The surface that the binder covered on its target, a DUF6323 family protein from Clostridioides mangenotii, was made of loops and neighbouring stretches of helix. It offered aromatic rings and a cysteine among polar and charged side chains. The binder was a helical miniprotein of 70 residues. All structures and binding effects described here are computed predictions, and only experiments could confirm them.

Target sequence: MSSLSVVDIMNNGLNVALQNDLFQSNNESYEYGLLLSREDVEVIVEWRDTSLKHMGRIDFGIDITNQIVEFIYKSQYTNHEDYLEAVVDIQDLFYYFKNETLDMISDDDVIDLLSDMYEKFCGTIKNIQSEVEEYSKNFKFSLEG

Starting binder sequence: SSADKEAIKEIIKAYKDLSKEEFEDAVMENPDLSDETKKKLMKIYNQHRGNSKEEVVELFKELLKEVEAQ

Computed backbone of the complex, before any changes:
Amino acid sequence: MSSLSVVDIMNNGLNVALQNDLFQSNNESYEYGLLLSREDVEVIVEWRDTSLKHMGRIDFGIDITNQIVEFIYKSQYTNHEDYLEAVVDIQDLFYYFKNETLDMISDDDVIDLLSDMYEKFCGTIKNIQSEVEEYSKNFKFSLEG
Amino acid sequence: SSADKEAIKEIIKAYKDLSKEEFEDAVMENPDLSDETKKKLMKIYNQHRGNSKEEVVELFKELLKEVEAQ
Repeated sequence: MSSLSVVDIMNNGLNVALQNDLFQSNNESYEYGLLLSREDVEVIVEWRDTSLKHMGRIDFGIDITNQIVEFIYKSQYTNHEDYLEAVVDIQDLFYYFKNETLDMISDDDVIDLLSDMYEKFCGTIKNIQSEVEEYSKNFKFSLEG
Repeated sequence: SSADKEAIKEIIKAYKDLSKEEFEDAVMENPDLSDETKKKLMKIYNQHRGNSKEEVVELFKELLKEVEAQ
């Protein structure tokens, strides 16, 4: 228990790099009123790492997270002082959705679907999660045949 | 609609006692609310839930007046 695995060392370095990349997105996000603090960035990247590990996935970029932060923060159904929970929850749903649709739906299309669901269900994560589950069930059913 | 008006009144009465999840359920799972009214309630709630509960209730009452005028 006293030593880190090679994978853990590499993930720590990647997470620091991704934190810096996400923080640099402030150069663009200030245009829609968002300035990410270092603390917010750490929370987002930490939970991204947790989601990837739980879903058995590897992702080297922060672009998906940037898109999620953007569509959530821009939504009229998001409280700008309490947006992180939604970001973390939708980020987790993104990787879940990718797995449940067998990676057969592009990242951009999954982002679009989640953005549409977020607006349809007025930011209610419970209902969005249910819709993702229903979509995924119907998707898998359509592949059987 | 008349069902919208009564549902909004019930939500206003209960608002101060509802958790976030309870409020979301009270609105999104309400069969008496039109989709348009659900969207307006959730917009007000999410944009203003950090404000005093009296302030949010007043915004819901303004919405009720709007619906009553229809």

The binder's second helix faced one side of the site. Its E21 and D25 formed salt bridges with target K126, E24 rested on target T124, M28 lay against target F121 and C122, and E29 hydrogen-bonded to target N127. Along the third helix, K39, M42, K43, N46 and Q47 between them covered target C122, Y77, Q76 and N79. In the following loop, binder R49 touched target N79 and paired with target D82. Each mutant was made from the current lead, initially this starting design, and compared with it. All swaps were in the binder.

The first mutant combined E to Q at position 29 with M to Y at position 42, and it came out far behind in the prediction. E29 had hydrogen-bonded to target N127, and M42 had nestled against target Y77 and C122. No reliable bound arrangement emerged, so the new contacts were unknown. A rigid tyrosine ring may have fitted poorly where flexible methionine had been, but the two swaps could not be judged separately.

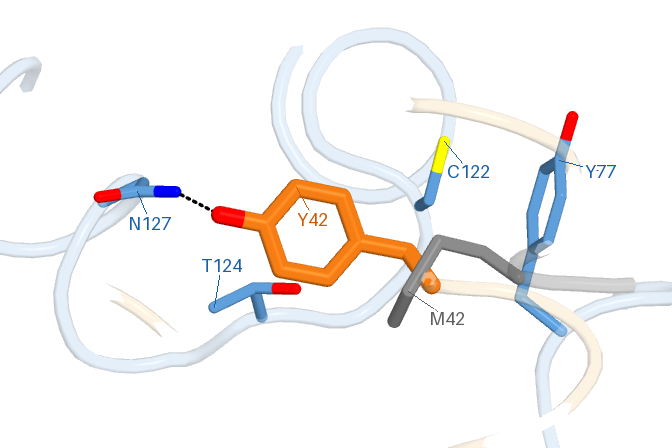
M to Y at binder position 42 beside target Y77, C122, T124 and N127, with the old side chain gray, the new one orange and target residues blue. The close-ups each come from a single predicted structure, whose polar contacts are dashed; some don't hold up in repeat predictions, and the text doesn't count them.

With E to N at position 29 and G to D at position 50, predicted affinity rose. The shorter, neutral N29 kept the hydrogen bond to target N127. In the loop, G50 had only grazed target N79, whereas D50 hydrogen-bonded to it and lay against target E81. Binder M28 also reached target T124, while D25 lost its salt bridge to target K126. A side chain at position 50 plausibly helped by engaging more of the target's loop, though either swap could have contributed. This mutant became the current lead.

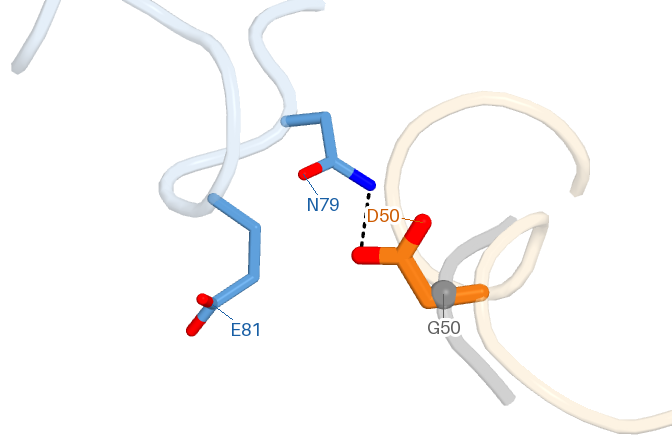
G to D at binder position 50, with target N79 and E81.

Swapping K to M at position 38 and K to V at position 39 sent computed binding sharply down. In the third helix, K38 had only brushed target C122, but K39 had lain against target Y77 and C122. The mutant could not be placed on the target with confidence. Valine lacks lysine's reach and charge and suits helices less well, which may have mattered, though its effect was not isolated.

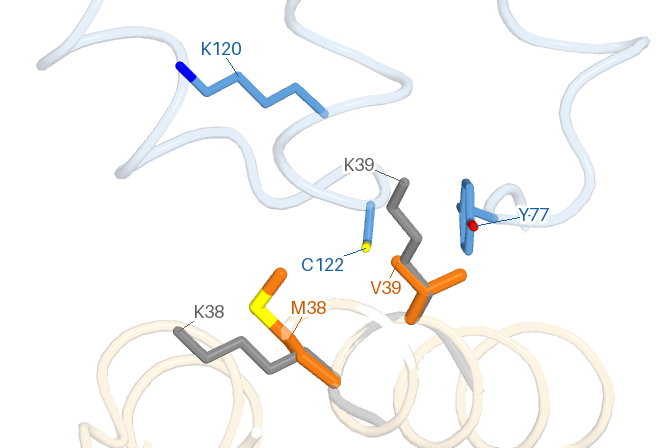
K to M at binder position 38 and K to V at position 39, overlaid on the earlier design's pose, with target Y77, K120 and C122.

A swap of E to H at position 24 was expected to reduce affinity greatly. E24 had rested on target T124 from the second helix, and the histidine hardly reached that residue. Both the weaker contact and the loss of negative charge were possible causes.

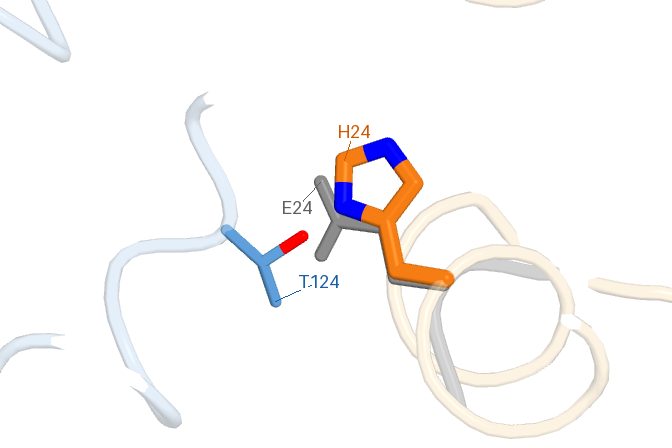
E to H at binder position 24, next to target T124.

The mutant carrying M to F at position 42 and D to V at position 50 finished far behind the current lead in the prediction. M42 had been in contact with target C122, and D50 with target N79 and E81. The modelled complex was too uncertain to show what replaced these contacts. Valine could not supply the side-chain hydrogen bond to target N79, and an aromatic ring might have crowded position 42.

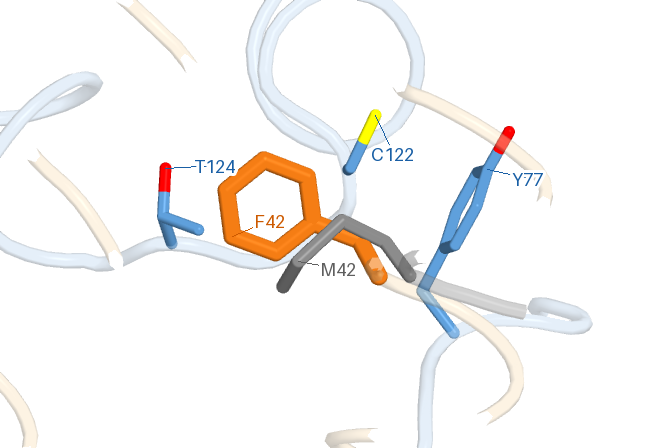
M to F at binder position 42, with target Y77, C122 and T124.

Predicted affinity fell steeply for M to E at position 42 alone. The methionine had sat against target C122, and with glutamate there was no dependable binding pose. A carboxylate is costly to take out of water without a partner, so this spot near the target's cysteine and tyrosine probably needed a nonpolar side chain.

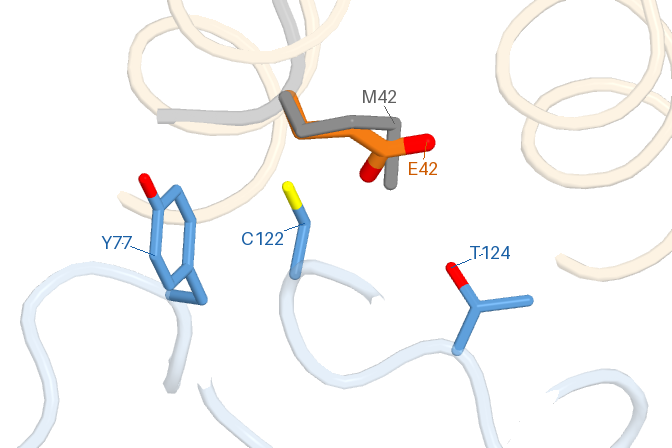
M to E at binder position 42, with target Y77, C122 and T124.

Pairing K to E at position 20 with K to Y at position 43 made computed binding go down by a wide margin. K20, in the second helix, had been just within reach of target E85. K43 had hydrogen-bonded to target Q76 and stretched along both it and target Y77. No convincing complex was found. The loss could have come from placing an acid near target E85, from disturbing the lysine's fit at position 43, or from both.

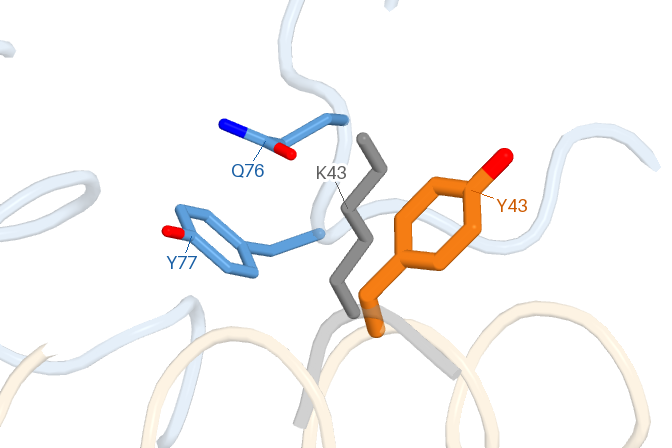
K to Y at binder position 43, with target Q76 and Y77.

A mutant with K to R at both positions 38 and 39 came out behind in the prediction. R38 did not maintain the faint contact that K38 had made with target C122, and R39 only skimmed target Y77 and C122, where K39 had fitted closely. The charges were preserved, so the looser fit was a possible explanation, but neither swap could be singled out.

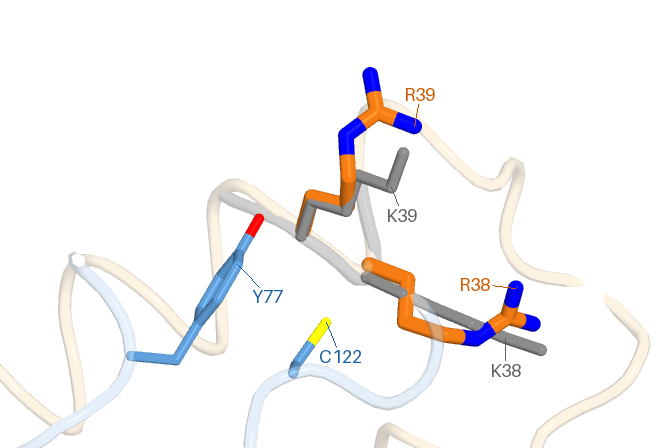
K to R at binder positions 38 and 39, with target Y77 and C122.

For K to D at position 39, predicted affinity fell a long way. The aspartate still touched target Y77 and even hydrogen-bonded to it, but the contact with target C122 was gone. The new bond apparently could not make up for a shorter side chain of opposite charge.

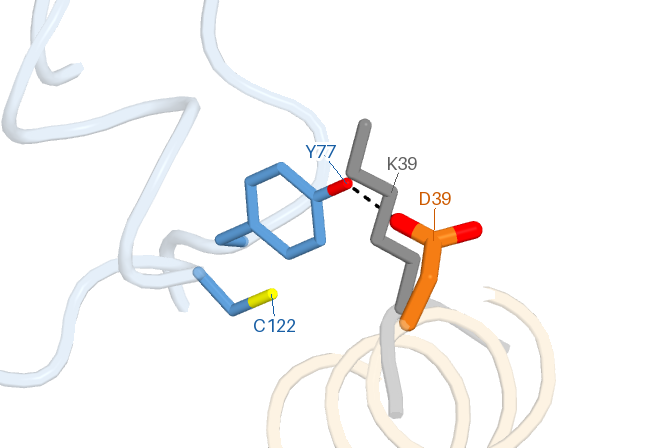
K to D at binder position 39, with target Y77 and C122.

Changing E to T at position 24 was expected to reduce affinity substantially. Threonine sat against target T124 as glutamate had, while farther away binder Q47 lost its hydrogen bond to the backbone of target Q76. The local contacts did not explain so large a drop. Lost charge and threonine's poorer fit to a helix may have played a part.

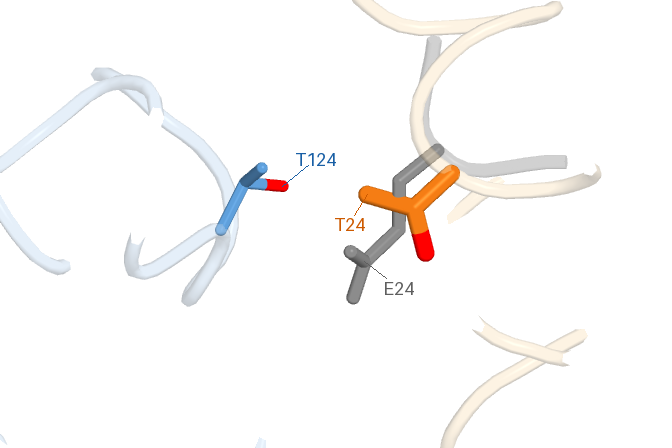
E to T at binder position 24, next to target T124.

Computed binding went far down with M to I at position 42 and D to E at position 50. I42 kept the contact with target C122. The longer E50, however, gave up the hydrogen bond to target N79 and the contact with target E81, leaving only a light touch on the former. Binder Q47 again lost its bond to the backbone of target Q76. The loosened loop contacts may have been responsible, as may isoleucine's branched shape.

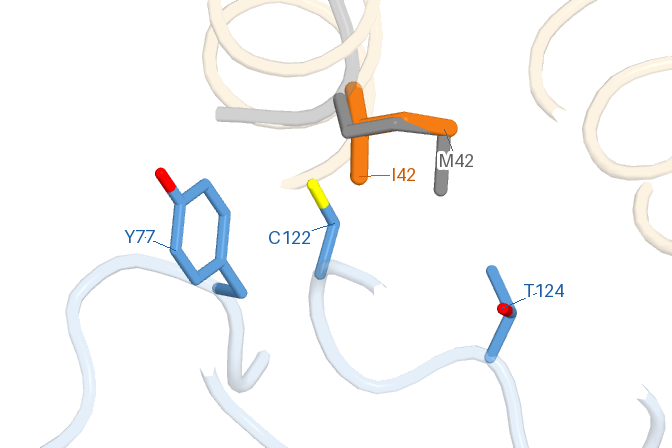
M to I at binder position 42, with target Y77, C122 and T124.

Together, E to D at position 24 and R to N at position 49 put the mutant far behind in the prediction. E24 had met target T124, while R49 had lain along target N79 and formed a salt bridge with target D82. The mutant's placement was too doubtful to read. Neutral asparagine could not form that salt bridge, a likely cost, although shortening the acid at position 24 may also have hurt.

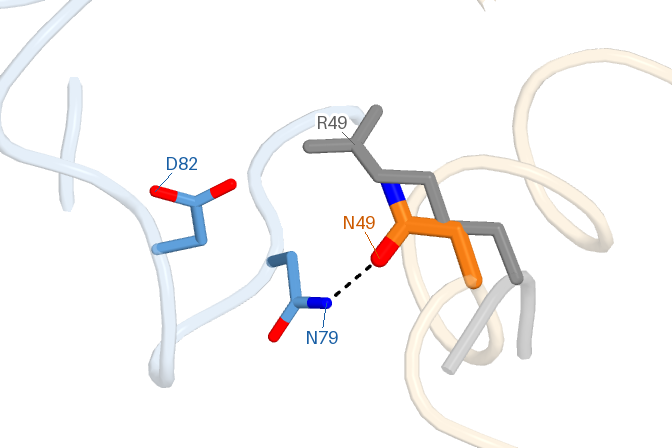
R to N at binder position 49, with target N79 and D82.

When R to Y at position 49 was the only swap, predicted affinity dropped sharply. Tyrosine preserved the contact with target N79 but not the salt bridge to target D82. Elsewhere, binder M42 gained contact with target Y77, and K43 lost its hydrogen bond to target Q76. This suggested that covering the target's loop was not enough at position 49, and that the positive charge mattered.

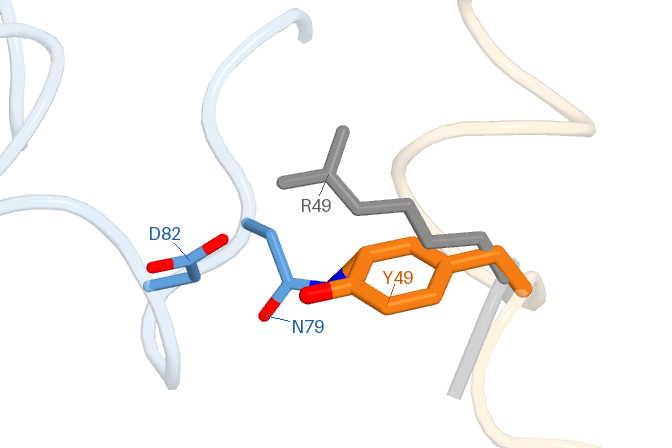
R to Y at binder position 49, with target N79 and D82.

The swap of E to A at position 24 lowered computed binding. Alanine still touched target T124, but binder E21 now lay close to target E85, where like charges could repel. Alanine suits helices well, so helix stability alone seemed unlikely to explain the preference for glutamate. Its length and charge may have helped to position this end of the interface.

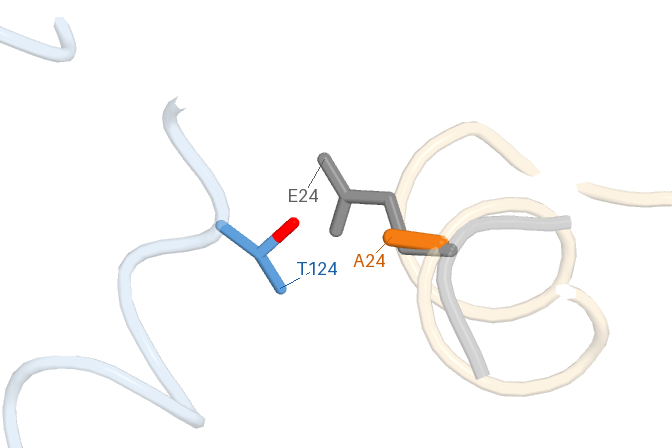
E to A at binder position 24, next to target T124.

With N to A at position 46, the mutant came out ahead in the prediction. The asparagine's hydrogen bond to the backbone of target Y77 disappeared, but alanine stayed against that residue, added contact with target T78 and kept the backbone hydrogen bond to target N79. Binder M42 gained contact with target Y77, while M28 left target T124 and Q47 lost its bond to the backbone of target Q76. A small, helix-favouring residue may have let the third helix settle more snugly on the target's loop, outweighing the lost bonds. The swap was carried forward into the current lead.

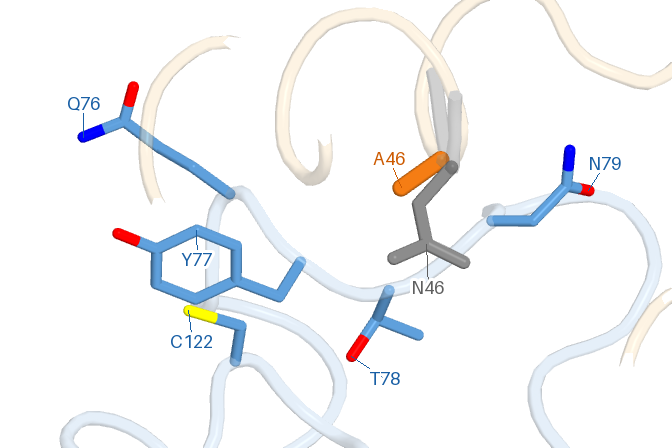
N to A at binder position 46, with target Q76, Y77, T78, N79 and C122.

Combining D to M at position 50 with V to L at position 67 was expected to enhance affinity. In the current lead, D50 had by then been only loosely touching target N79 and E81, whereas methionine lay against target N79 and D82. A flexible, uncharged side chain plausibly suited this acidic loop better than another acid did. Position 67, in the fourth helix, made no lasting target contact with either residue, though an indirect effect could not be excluded. Both swaps were kept.

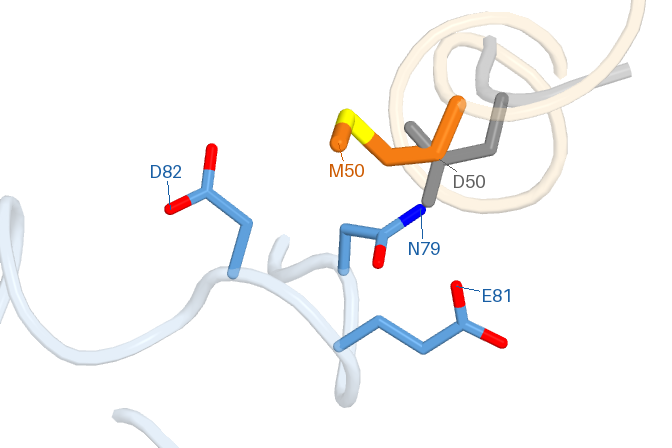
D to M at binder position 50, with target N79, E81 and D82.

Predicted affinity fell heavily after A to Y at position 46 and Q to H at position 47. Y46 retained the contact with target Y77 and the backbone bond to target N79 but lost target T78. H47 rested against target Q76, which the glutamine had only brushed. The bulky tyrosine may have held the helix away from the target's loop, although histidine's share in the result was unknown.

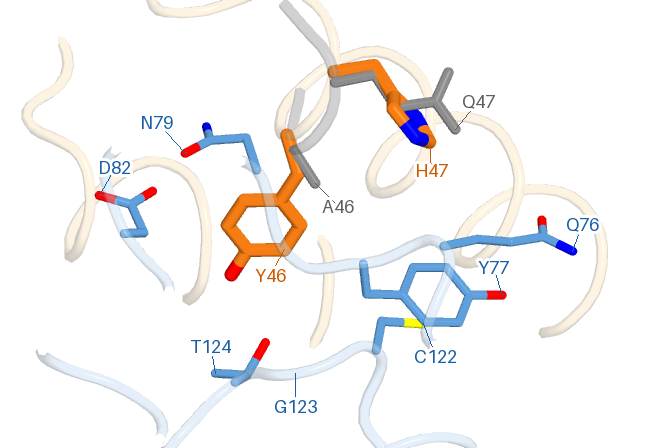
A to Y at binder position 46 and Q to H at position 47, with target Q76, Y77, N79, D82, C122, G123 and T124.

On its own, K to R at position 39 left computed binding about level, and the current lead stayed as it was. Arginine held the contact with target C122 but not that with target Y77. A long, positive side chain therefore seemed sufficient here. This hinted that position 38 had contributed to the earlier double-arginine result, though the lead had changed in between.

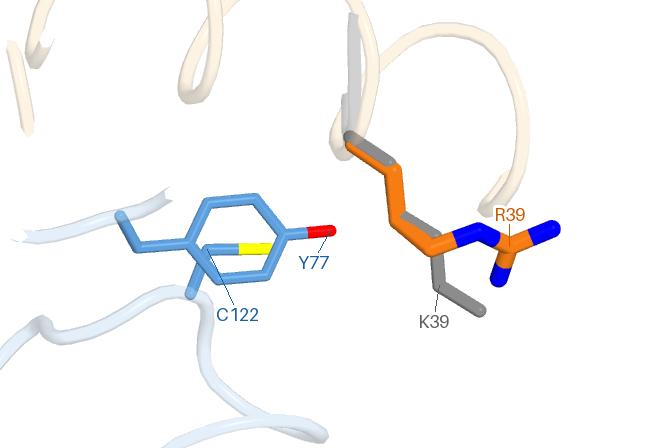
K to R at binder position 39, with target Y77 and C122.

A mutant with A to M at position 46 and M to L at position 50 trailed far behind in the prediction. M46 touched target Y77 but lost both target T78 and the backbone hydrogen bond to target N79. L50 kept target N79 without reaching target D82, and binder N29 lost its bond to target N127. Crowding at position 46 was again plausible, but leucine's shorter reach could also have counted.

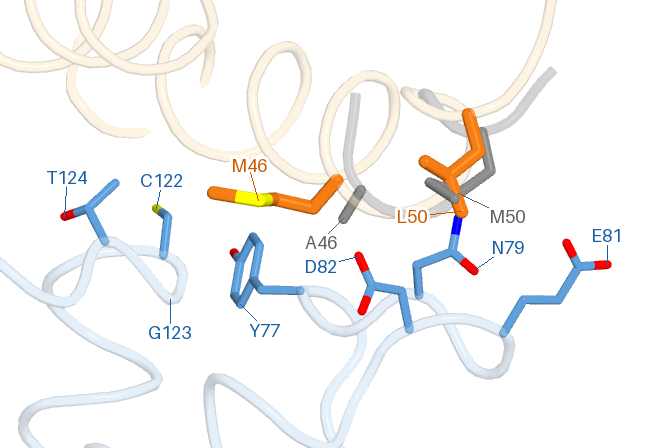
A to M at binder position 46 and M to L at position 50, with target Y77, N79, E81, D82, C122, G123 and T124.

The best design overall differed from the start by E to N at position 29, N to A at position 46, G to M at position 50 and V to L at position 67. It came out far ahead of the starting design in the prediction, with a confidently modelled interface.

Final binder sequence: SSADKEAIKEIIKAYKDLSKEEFEDAVMNNPDLSDETKKKLMKIYAQHRMNSKEEVVELFKELLKELEAQ

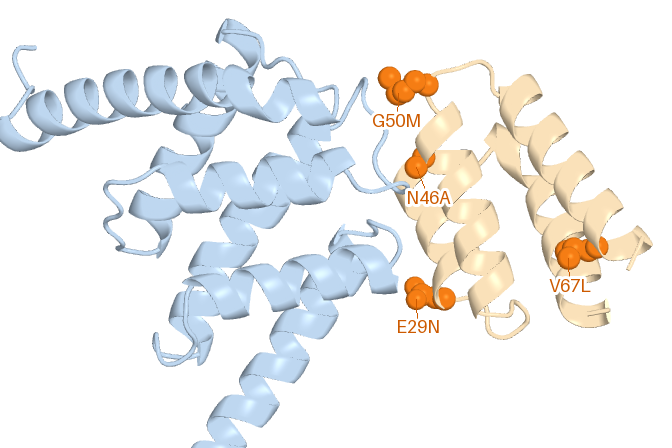
The whole final complex, with the target pale blue, the binder pale orange and the side chains that differ from the start as orange spheres.

The predictions favoured a binder whose third helix lay close against target Y77 and C122. That meant methionine at position 42, a long positive side chain at 39, and a small residue at 46, where alanine met target Y77 and T78 and its backbone bonded to target N79. In the binder's loop, they favoured arginine at 49 to pair with target D82. Methionine at 50 and asparagine at 29, which bonded to target N127, belonged to the best design but were never tested alone. Along the second helix, glutamate at 24, facing target T124, was preferred to every replacement tried. Binder E21, M28 and K43 also held the final interface, against target K126, F121 and C122, and Q76 and Y77 respectively.

The clearest things to avoid, according to the predictions, were an acid at position 39 or 42, replacing the glutamate at 24, and giving up the salt bridge at 49. Aromatic or branched residues at 42, tyrosine at 43 and large residues at 46 also fared badly, though always alongside another swap. Extra hydrogen bonds did not guarantee better predicted binding, and close fit with well-placed charge appeared to count for more.